Student: The target is transcription factor Pcc1 from Caldivirga: MTSRVSDSEPIEVSIRLRLSEDNEVVYRVFKVMEPEFKFKRGMVSTYLSNGDVVVVIKASDINSARSLINGVLKHIYLILSLQSGN

The starting nanobody, numbered sequentially along its chain, is: DVQLVESGGGLVQPGGSLRLSCAASGFTGGFYIVGWFRQAPGKEREFIGAILWLGTSPYYAISERGRFTISRDNSKNTLYLQMNSLRPEDTAVYYCAAVRLGNLRYKYASGYDYWGQGTLVTVSS

In silico complex, binder last:
């Protein structure tokens, strides 16, 4: 850190969900929700990787990263809660 | 604007079957959780189950009994409640309800913002 050019590395967090079922539903929901996360100074991208759902969060600062992480976890919890009662 | 309209209620013999419908519209700008509730005379609204509107796997409060099935027809924007082996204690007004995804209280009537008018199911007693 020899220079402060106001550029910081993007904060990137990956959340990998290895689910026994419902991977496709979780993927589809997050894929459609990606635009809702843009308002938090960052972005969310969602992939299927070997059957796992991978949610990648990129944020410009730690407060935005925390907000996006919390939002992603909240929706994961809601989706999985709807499935687990069966 | 979100609108929910239940139909399919009526009189049915014990042991019979009935399919209720919930015609849903106005789900713009987001994802919704849609659930079925019932209210028997003198009782509080009871949660039956819910589905993420675009999802495929419903959550059931009473699924261990195996008599009720929730399903959705994408082509008709309709949620169904299939009720089998009906008993007199299933007599109630049946409601569908909706709330935007993000509400953690989807297992409770207080967690829902939109309600249909209800459809009466009477099982002969």
């Amino acid at each position: 850190m020899t220079s402060r050019v106001s550029d910081s590395e993007p904060i990137e967090v990956s959340i990998r969900l290895r689910l026994s079922e419902d991977n496709e539903v979780v993927y589809r929901v997050f894929k459609v929700m990606e635009p809702e996360f843009k308002f938090k100074r960052g972005m969310v991208s969602t992939y299927l990787s070997n059957g796992d759902v991978v949610v990648v969060i990129k944020a410009s600062d730690i407060n935005s990263a925390r907000s996006l992480i919390n939002g992603v976890l909240k929706h994961i919890y809601l989706i999985l809660s709807l499935q687990s009662g069966n | 604007d979100v609108q929910l309209v239940e139909s399919g209620g009526g009189l049915v013999q014990p042991g019979g079957s009935l399919r209720l419908s919930c015609a849903a519209s106005g789900f713009t700008g987001g994802f919704y959780i849609v659930g079925w509730f019932r209210q028997a005379p003198g009782k509080e609204r009871e949660f039956i189950g819910a589905i993420l509107w675009l999802g495929t796997s419903p959550y059931y409060a009473i699924s261990e009994r195996g008599r009720f099935t929730i399903s959705r027809d994408n082509s008709k924007n309709t949620l169904y409640l299939q009720m089998n082996s009906l008993r007199p204690e299933d007599t109630a007004v049946y409601y569908c309800a909706a709330v935007r995804l993000g509400n953690l209280r989807y297992k409770y009537a207080s967690g829902y913002d939109y309600w249909g008018q209800g459809t009466l199911v009477t099982v002969s007693s």

Tutor: All structures and effects here come from a model's prediction and assessment of the interface, not from measurement.

Student: What does the first step, G55I/T56F/S57K in the binder's CDR2, do?

Tutor: Predicted affinity rises, and this becomes the baseline. The starting design cannot be placed reliably on the target, whereas now the binder's F56 rests against the target's helical V25 and R28. K57 only grazes V25, and I55 makes no consistent contact. The aromatic ring may help seat the loop, but the three substitutions share the credit.

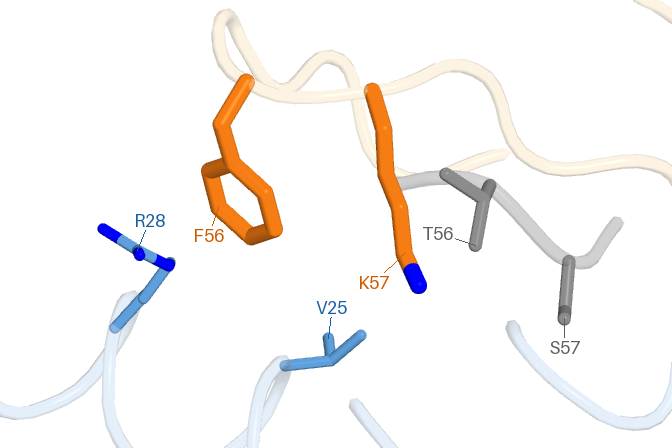
T56F and S57K near target V25 and R28, with the old binder laid onto the new pose, old side chains in gray, new ones in orange and target residues in blue. In every panel, a dashed line is a polar contact in that particular model; the description keeps to bonds found in a majority of the models.

Student: What about N103I/L104F/K107Y in CDR3?

Tutor: It ranks far worse, so the baseline stays. Beforehand, the binder's L104 lies against target K74, Y77 and L78, N103 brushes L78, and K107 hydrogen-bonds to the backbone of target N86. Afterward there is no reliable pose. Crowding at 104 or loss of the lysine's bond could be responsible.

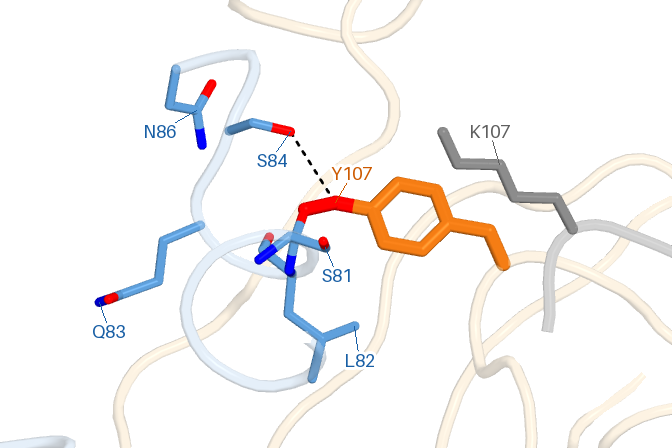
K107Y beside target S81, L82, Q83, S84 and N86.

Student: And A50Y/F56Y in CDR2?

Tutor: Predicted binding is greatly reduced, and neither is kept. The binder's small A50 just reaches target L82, so tyrosine may lack room there, while F56Y adds a hydroxyl to the ring beside V25 and R28. The variant's placement is too uncertain to test either idea.

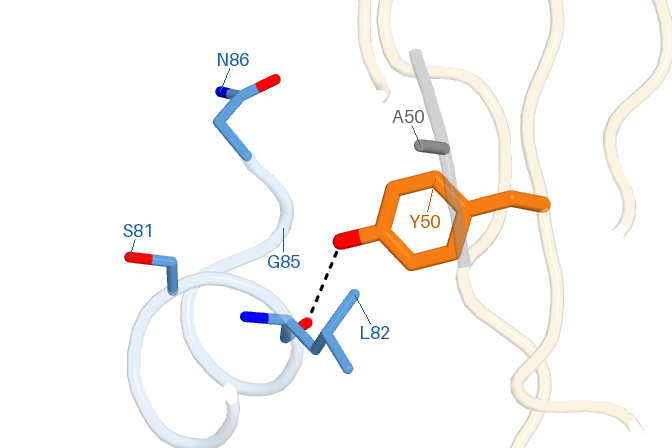
A50Y near target S81, L82, G85 and N86.

Student: How does I51W/L104R fare?

Tutor: Predicted affinity falls sharply, and the pair is dropped. In the baseline, CDR2's I51 hardly meets target L82, while L104 sits against K74, Y77 and L78. No dependable pose remains. Arginine near the target's K74 may bring charge repulsion, and the bulky tryptophan could disturb CDR2.

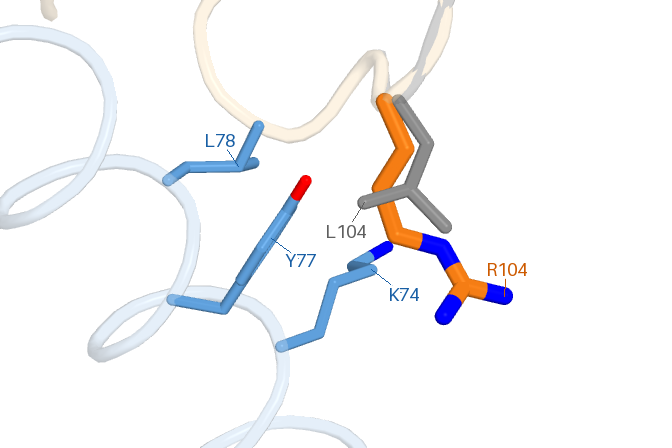
L104R beside target K74, Y77 and L78, with the variant laid onto the earlier design's pose.

Student: What happens with F56T/Y106W?

Tutor: The modelled interaction gets stronger, and both carry forward. Binder position 56 returns to threonine, leaving target V25 and R28 for Q83. In CDR3, Y106 contacts target L78, L82 and N86, with a hydrogen bond to the N86 backbone; W106 instead covers S81 and L82. The binder's Y59 also gains contact with G85. The broader ring may suit this end of the helix, though its effect is not isolated.

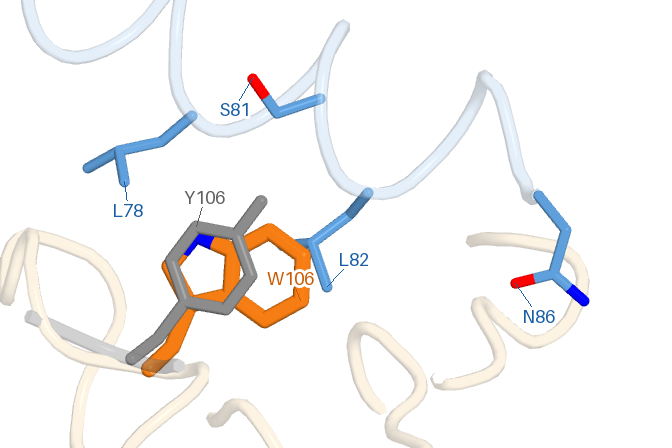
Y106W with target L78, S81, L82 and N86.

Student: And F31V alone, in CDR1?

Tutor: Predicted binding is improved, giving a new baseline. Both side chains meet the same hydrophobic helical patch, target V29, V32 and M33. Elsewhere, the binder's L52 gains contact with I79 and L82, and its L54 with V29, while T56 leaves Q83. Perhaps the smaller valine still covers the patch while letting the neighboring loop settle closer.

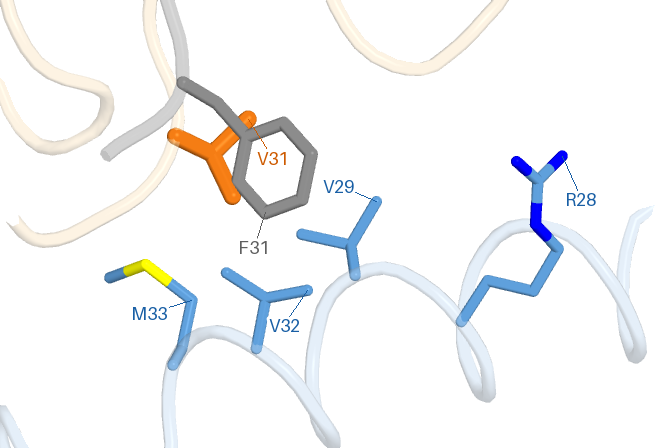
F31V against target R28, V29, V32 and M33.

Student: What does I55M/G102D change?

Tutor: Predicted binding is essentially unchanged, so the baseline stands. The binder's I55 by now touches target V25, and methionine extends to R28 as well. In CDR3, position 102 bonds to target K74 through its backbone, which aspartate can also do. The binder's L101 gains a backbone hydrogen bond to H75, while its Y60 loses contact with N86.

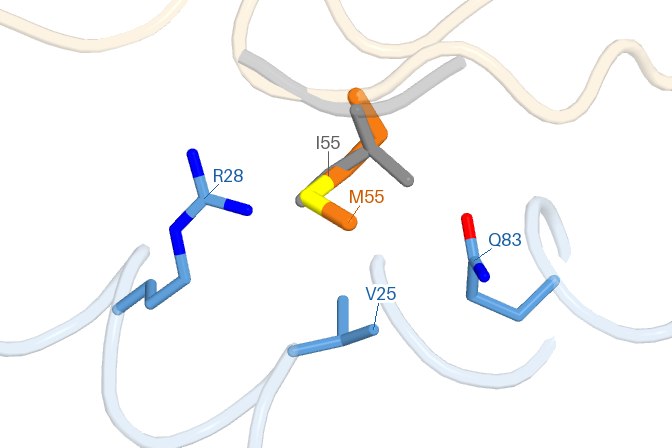
I55M near target V25, R28 and Q83.

Student: What about I55Q?

Tutor: It ranks about the same and is not adopted. Polar glutamine lies against target V25 as isoleucine does, suggesting that this contact depends little on a hydrophobic side chain.

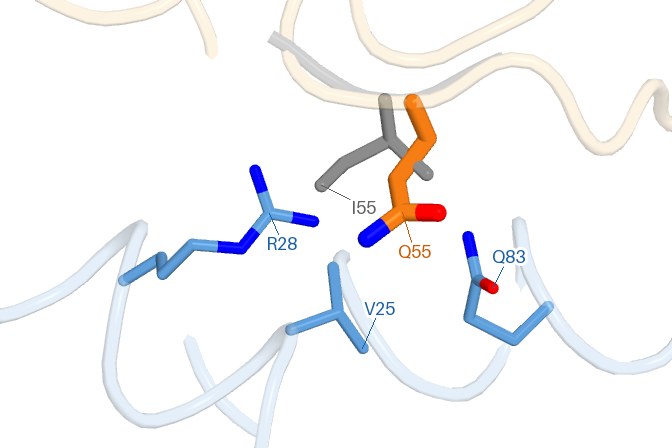
I55Q near target V25, R28 and Q83.

Student: And G30S in CDR1?

Tutor: Predicted affinity holds roughly level, so glycine stays. Its backbone hydrogen bond to target E36 gives way to one from serine, and the binder's L101 gains a backbone bond to H75. Exchanging one polar contact for another may offer little net benefit.

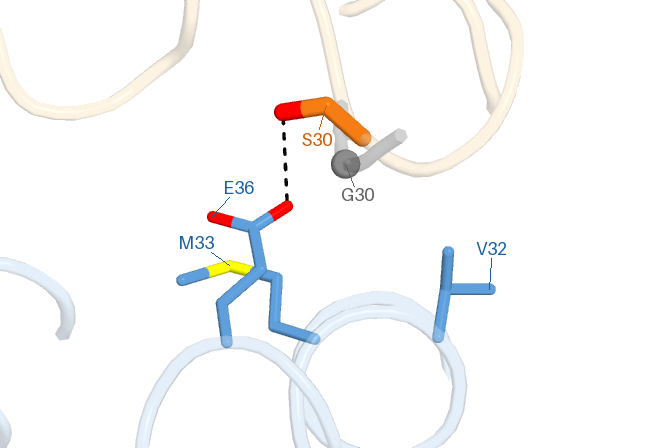
G30S beside target V32, M33 and E36.

Student: How does the step R100Y/W106L in CDR3 turn out?

Tutor: The modelled interaction gets much weaker, and the baseline is retained. The binder's R100 forms a salt bridge with target E36, whereas neutral tyrosine finds no lasting partner. Leucine at 106 touches L78 instead of S81 and L82. The binder also loses K57's bond to the Q83 backbone, Y60's contact with N86 and L104's with Y77. Both the missing charge and the missing ring are plausible causes.

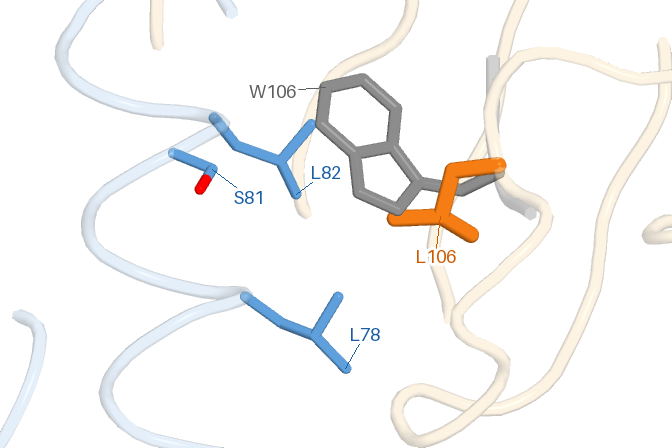
W106L with target L78, S81 and L82.

Student: What about L54M/P58Y in CDR2?

Tutor: That ranks worse and is set aside. The binder's L54 contacts target V29 and V32 and makes a backbone hydrogen bond to R28; methionine touches R28 and V29 without that bond. P58 lightly meets L82 and G85, but tyrosine goes to R28. Although W106 gains N86, K57 loses Q83 and Y59 loses L82. Removing the rigid proline may reshape the loop.

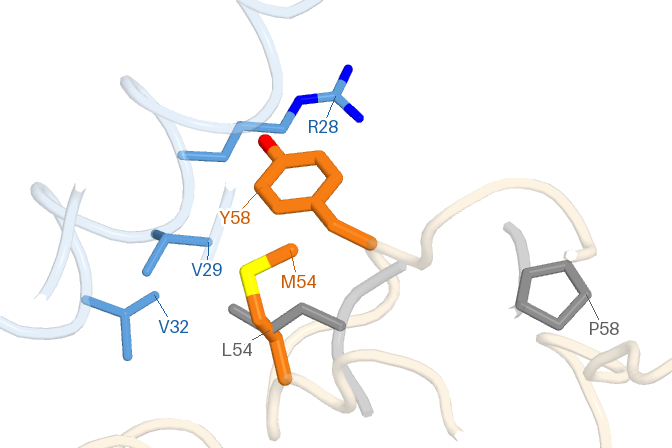
L54M and P58Y near target R28, V29 and V32.

Student: And P58F/G102W/W106N?

Tutor: Predicted affinity falls a long way, so none is kept. W102 preserves the backbone bond to target K74 and adds contact with H75, but neither F58 nor N106 holds on to the target. The pose shifts: the binder's I55 gains R28 and V29 and its K57 gains V25, while L52 loses I79 and L54 loses V29 and V32. The new contacts apparently cannot replace the lost hydrophobic packing.

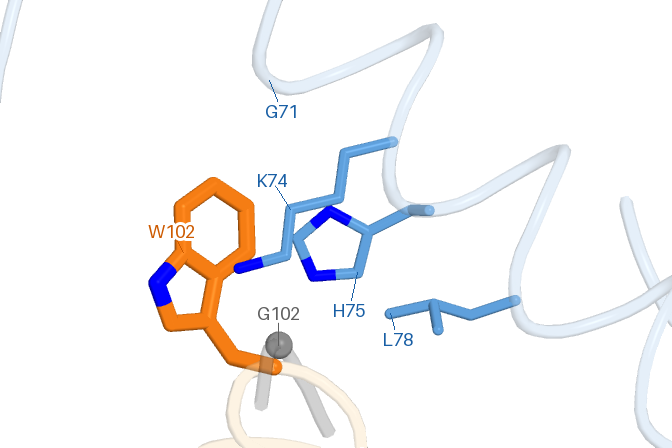
G102W beside target G71, K74, H75 and L78.

Student: What comes of I55G/N103R?

Tutor: It ranks better and becomes the baseline. Back at glycine, position 55 only skims target V25 and Q83, while R103, like the asparagine, scarcely reaches L78. The gains appear in CDR2: T56 hydrogen-bonds to target Q83 through both backbone and side chain, and K57 adds a salt bridge with E21. Glycine's flexibility may permit this arrangement, but arginine's contribution cannot be separated out.

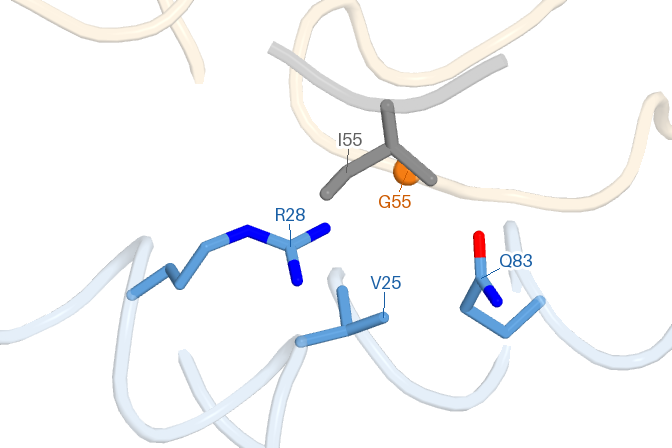
I55G near target V25, R28 and Q83.

Student: What does Y59F do in CDR2?

Tutor: There is little change in predicted binding, and tyrosine remains. The ring's contact moves from target G85 to neighboring N86, so the hydroxyl seems dispensable here.

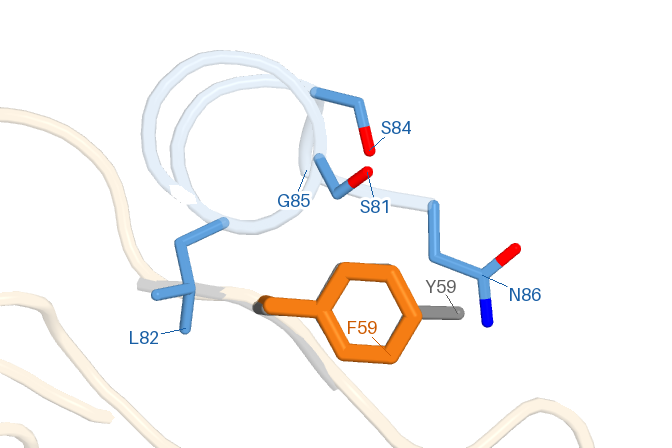
Y59F with target S81, L82, S84, G85 and N86.

Student: And K57H/R100H/W106F?

Tutor: Predicted binding is heavily reduced, leaving the baseline in place. The binder's K57 forms salt bridges with target E21 and D22 and bonds to the Q83 backbone; histidine merely rests against Q83. H100 loses the bridge to E36. Since F106 still covers S81 and L82 and adds L78, the likelier cause is replacing two positive side chains with shorter, mostly neutral ones.

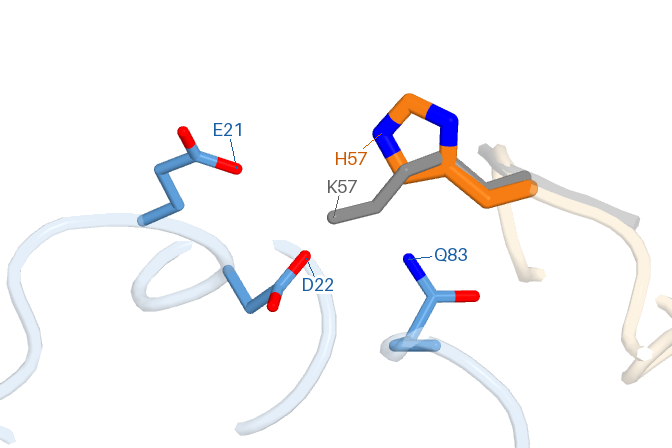
K57H near target E21, D22 and Q83.

Student: How about P58L/R103K?

Tutor: This step ranks much worse and is discarded. Lysine at 103 keeps the same faint contact with target L78. Leucine at 58 meets V25 instead of brushing L82 and G85, and the hydrogen bonds from the binder's T56 and K57 to Q83 disappear. Proline may matter by positioning its neighbors, although it is never replaced alone.

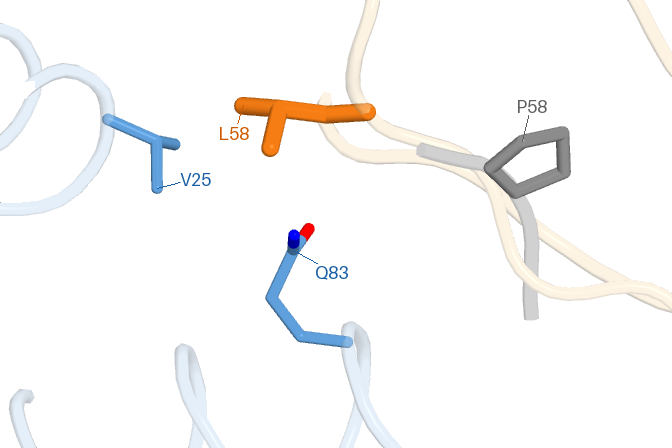
P58L near target V25 and Q83, with the old binder laid onto the new pose.

Student: What happens with L52E/L104Y?

Tutor: The modelled interaction becomes far weaker, so both leucines stay. In CDR2, L52 contacts target I79 and L82; glutamate retains only L82, and the binder's T56 loses its bonds to Q83. Y104 keeps leucine's partners, K74, Y77 and L78. A charge against a hydrophobic surface is probably costly, though tyrosine could also fit poorly.

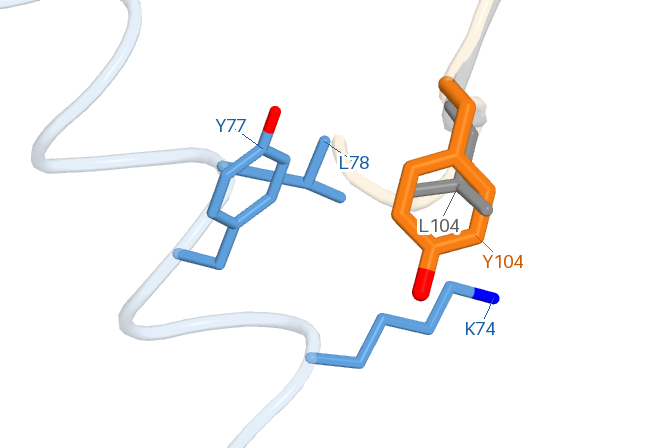
L104Y against target K74, Y77 and L78.

Student: And K57Y/L101V?

Tutor: Predicted affinity falls steeply, and the baseline holds. The variant has no trustworthy pose to inspect. Tyrosine cannot reproduce K57's salt bridges to target E21 and D22, and valine may be too short to fill the place of CDR3's L101 against H75, L78 and I79.

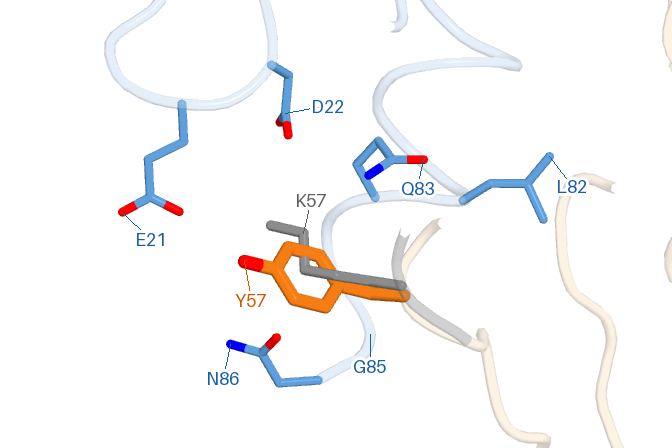
K57Y with target E21, D22, L82, Q83, G85 and N86.

Student: Which design is best overall?

Tutor: The baseline reached with I55G/N103R, which ranks far better than the start and has a confidently predicted interface. With positions 55 and 56 back at their starting residues, its net substitutions are F31V/S57K/N103R/Y106W: DVQLVESGGGLVQPGGSLRLSCAASGFTGGVYIVGWFRQAPGKEREFIGAILWLGTKPYYAISERGRFTISRDNSKNTLYLQMNSLRPEDTAVYYCAAVRLGRLRWKYASGYDYWGQGTLVTVSS

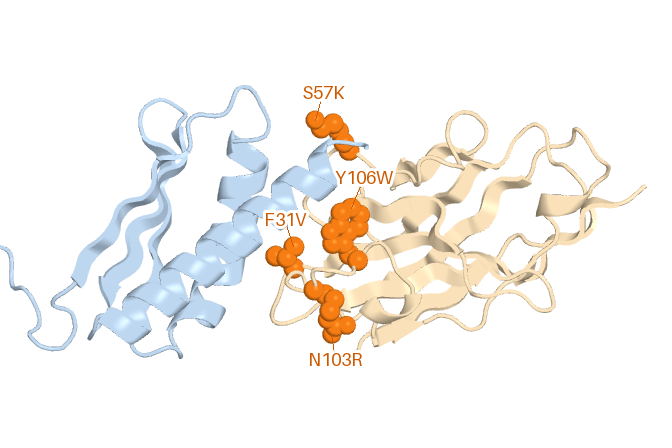
The whole final complex, with the target in pale blue, the binder in pale orange and side chains that differ from the start as orange spheres.

Student: So what does this target want from a binder?

Tutor: The predictions favor hydrophobic coverage of its helices, supported by positive charges at its acidic residues. On one helix, the binder's compact V31 covers V29, V32 and M33, while L54 contacts V29 and makes a backbone bond to R28. Along the other, from target K74 to L82, the binder supplies aliphatic I33, L52, L101 and L104 and the broad ring of W106. At binder position 59, tyrosine and phenylalanine serve about equally.

For polar contacts, they favor the binder's K57 facing E21 and D22, R100 facing E36, T56 and K57 bonding to Q83, and the backbone at 102 bonding to K74. Glycine at 55 and proline at 58 may help shape CDR2.

They disfavor variants that remove the charge at 57 or 100, put charge at 52 or 104, replace P58, lose the ring at 106, or add bulk at 50, 51 or 104. Those warnings come from combined substitutions, so each is less certain than the preference for valine over phenylalanine at 31.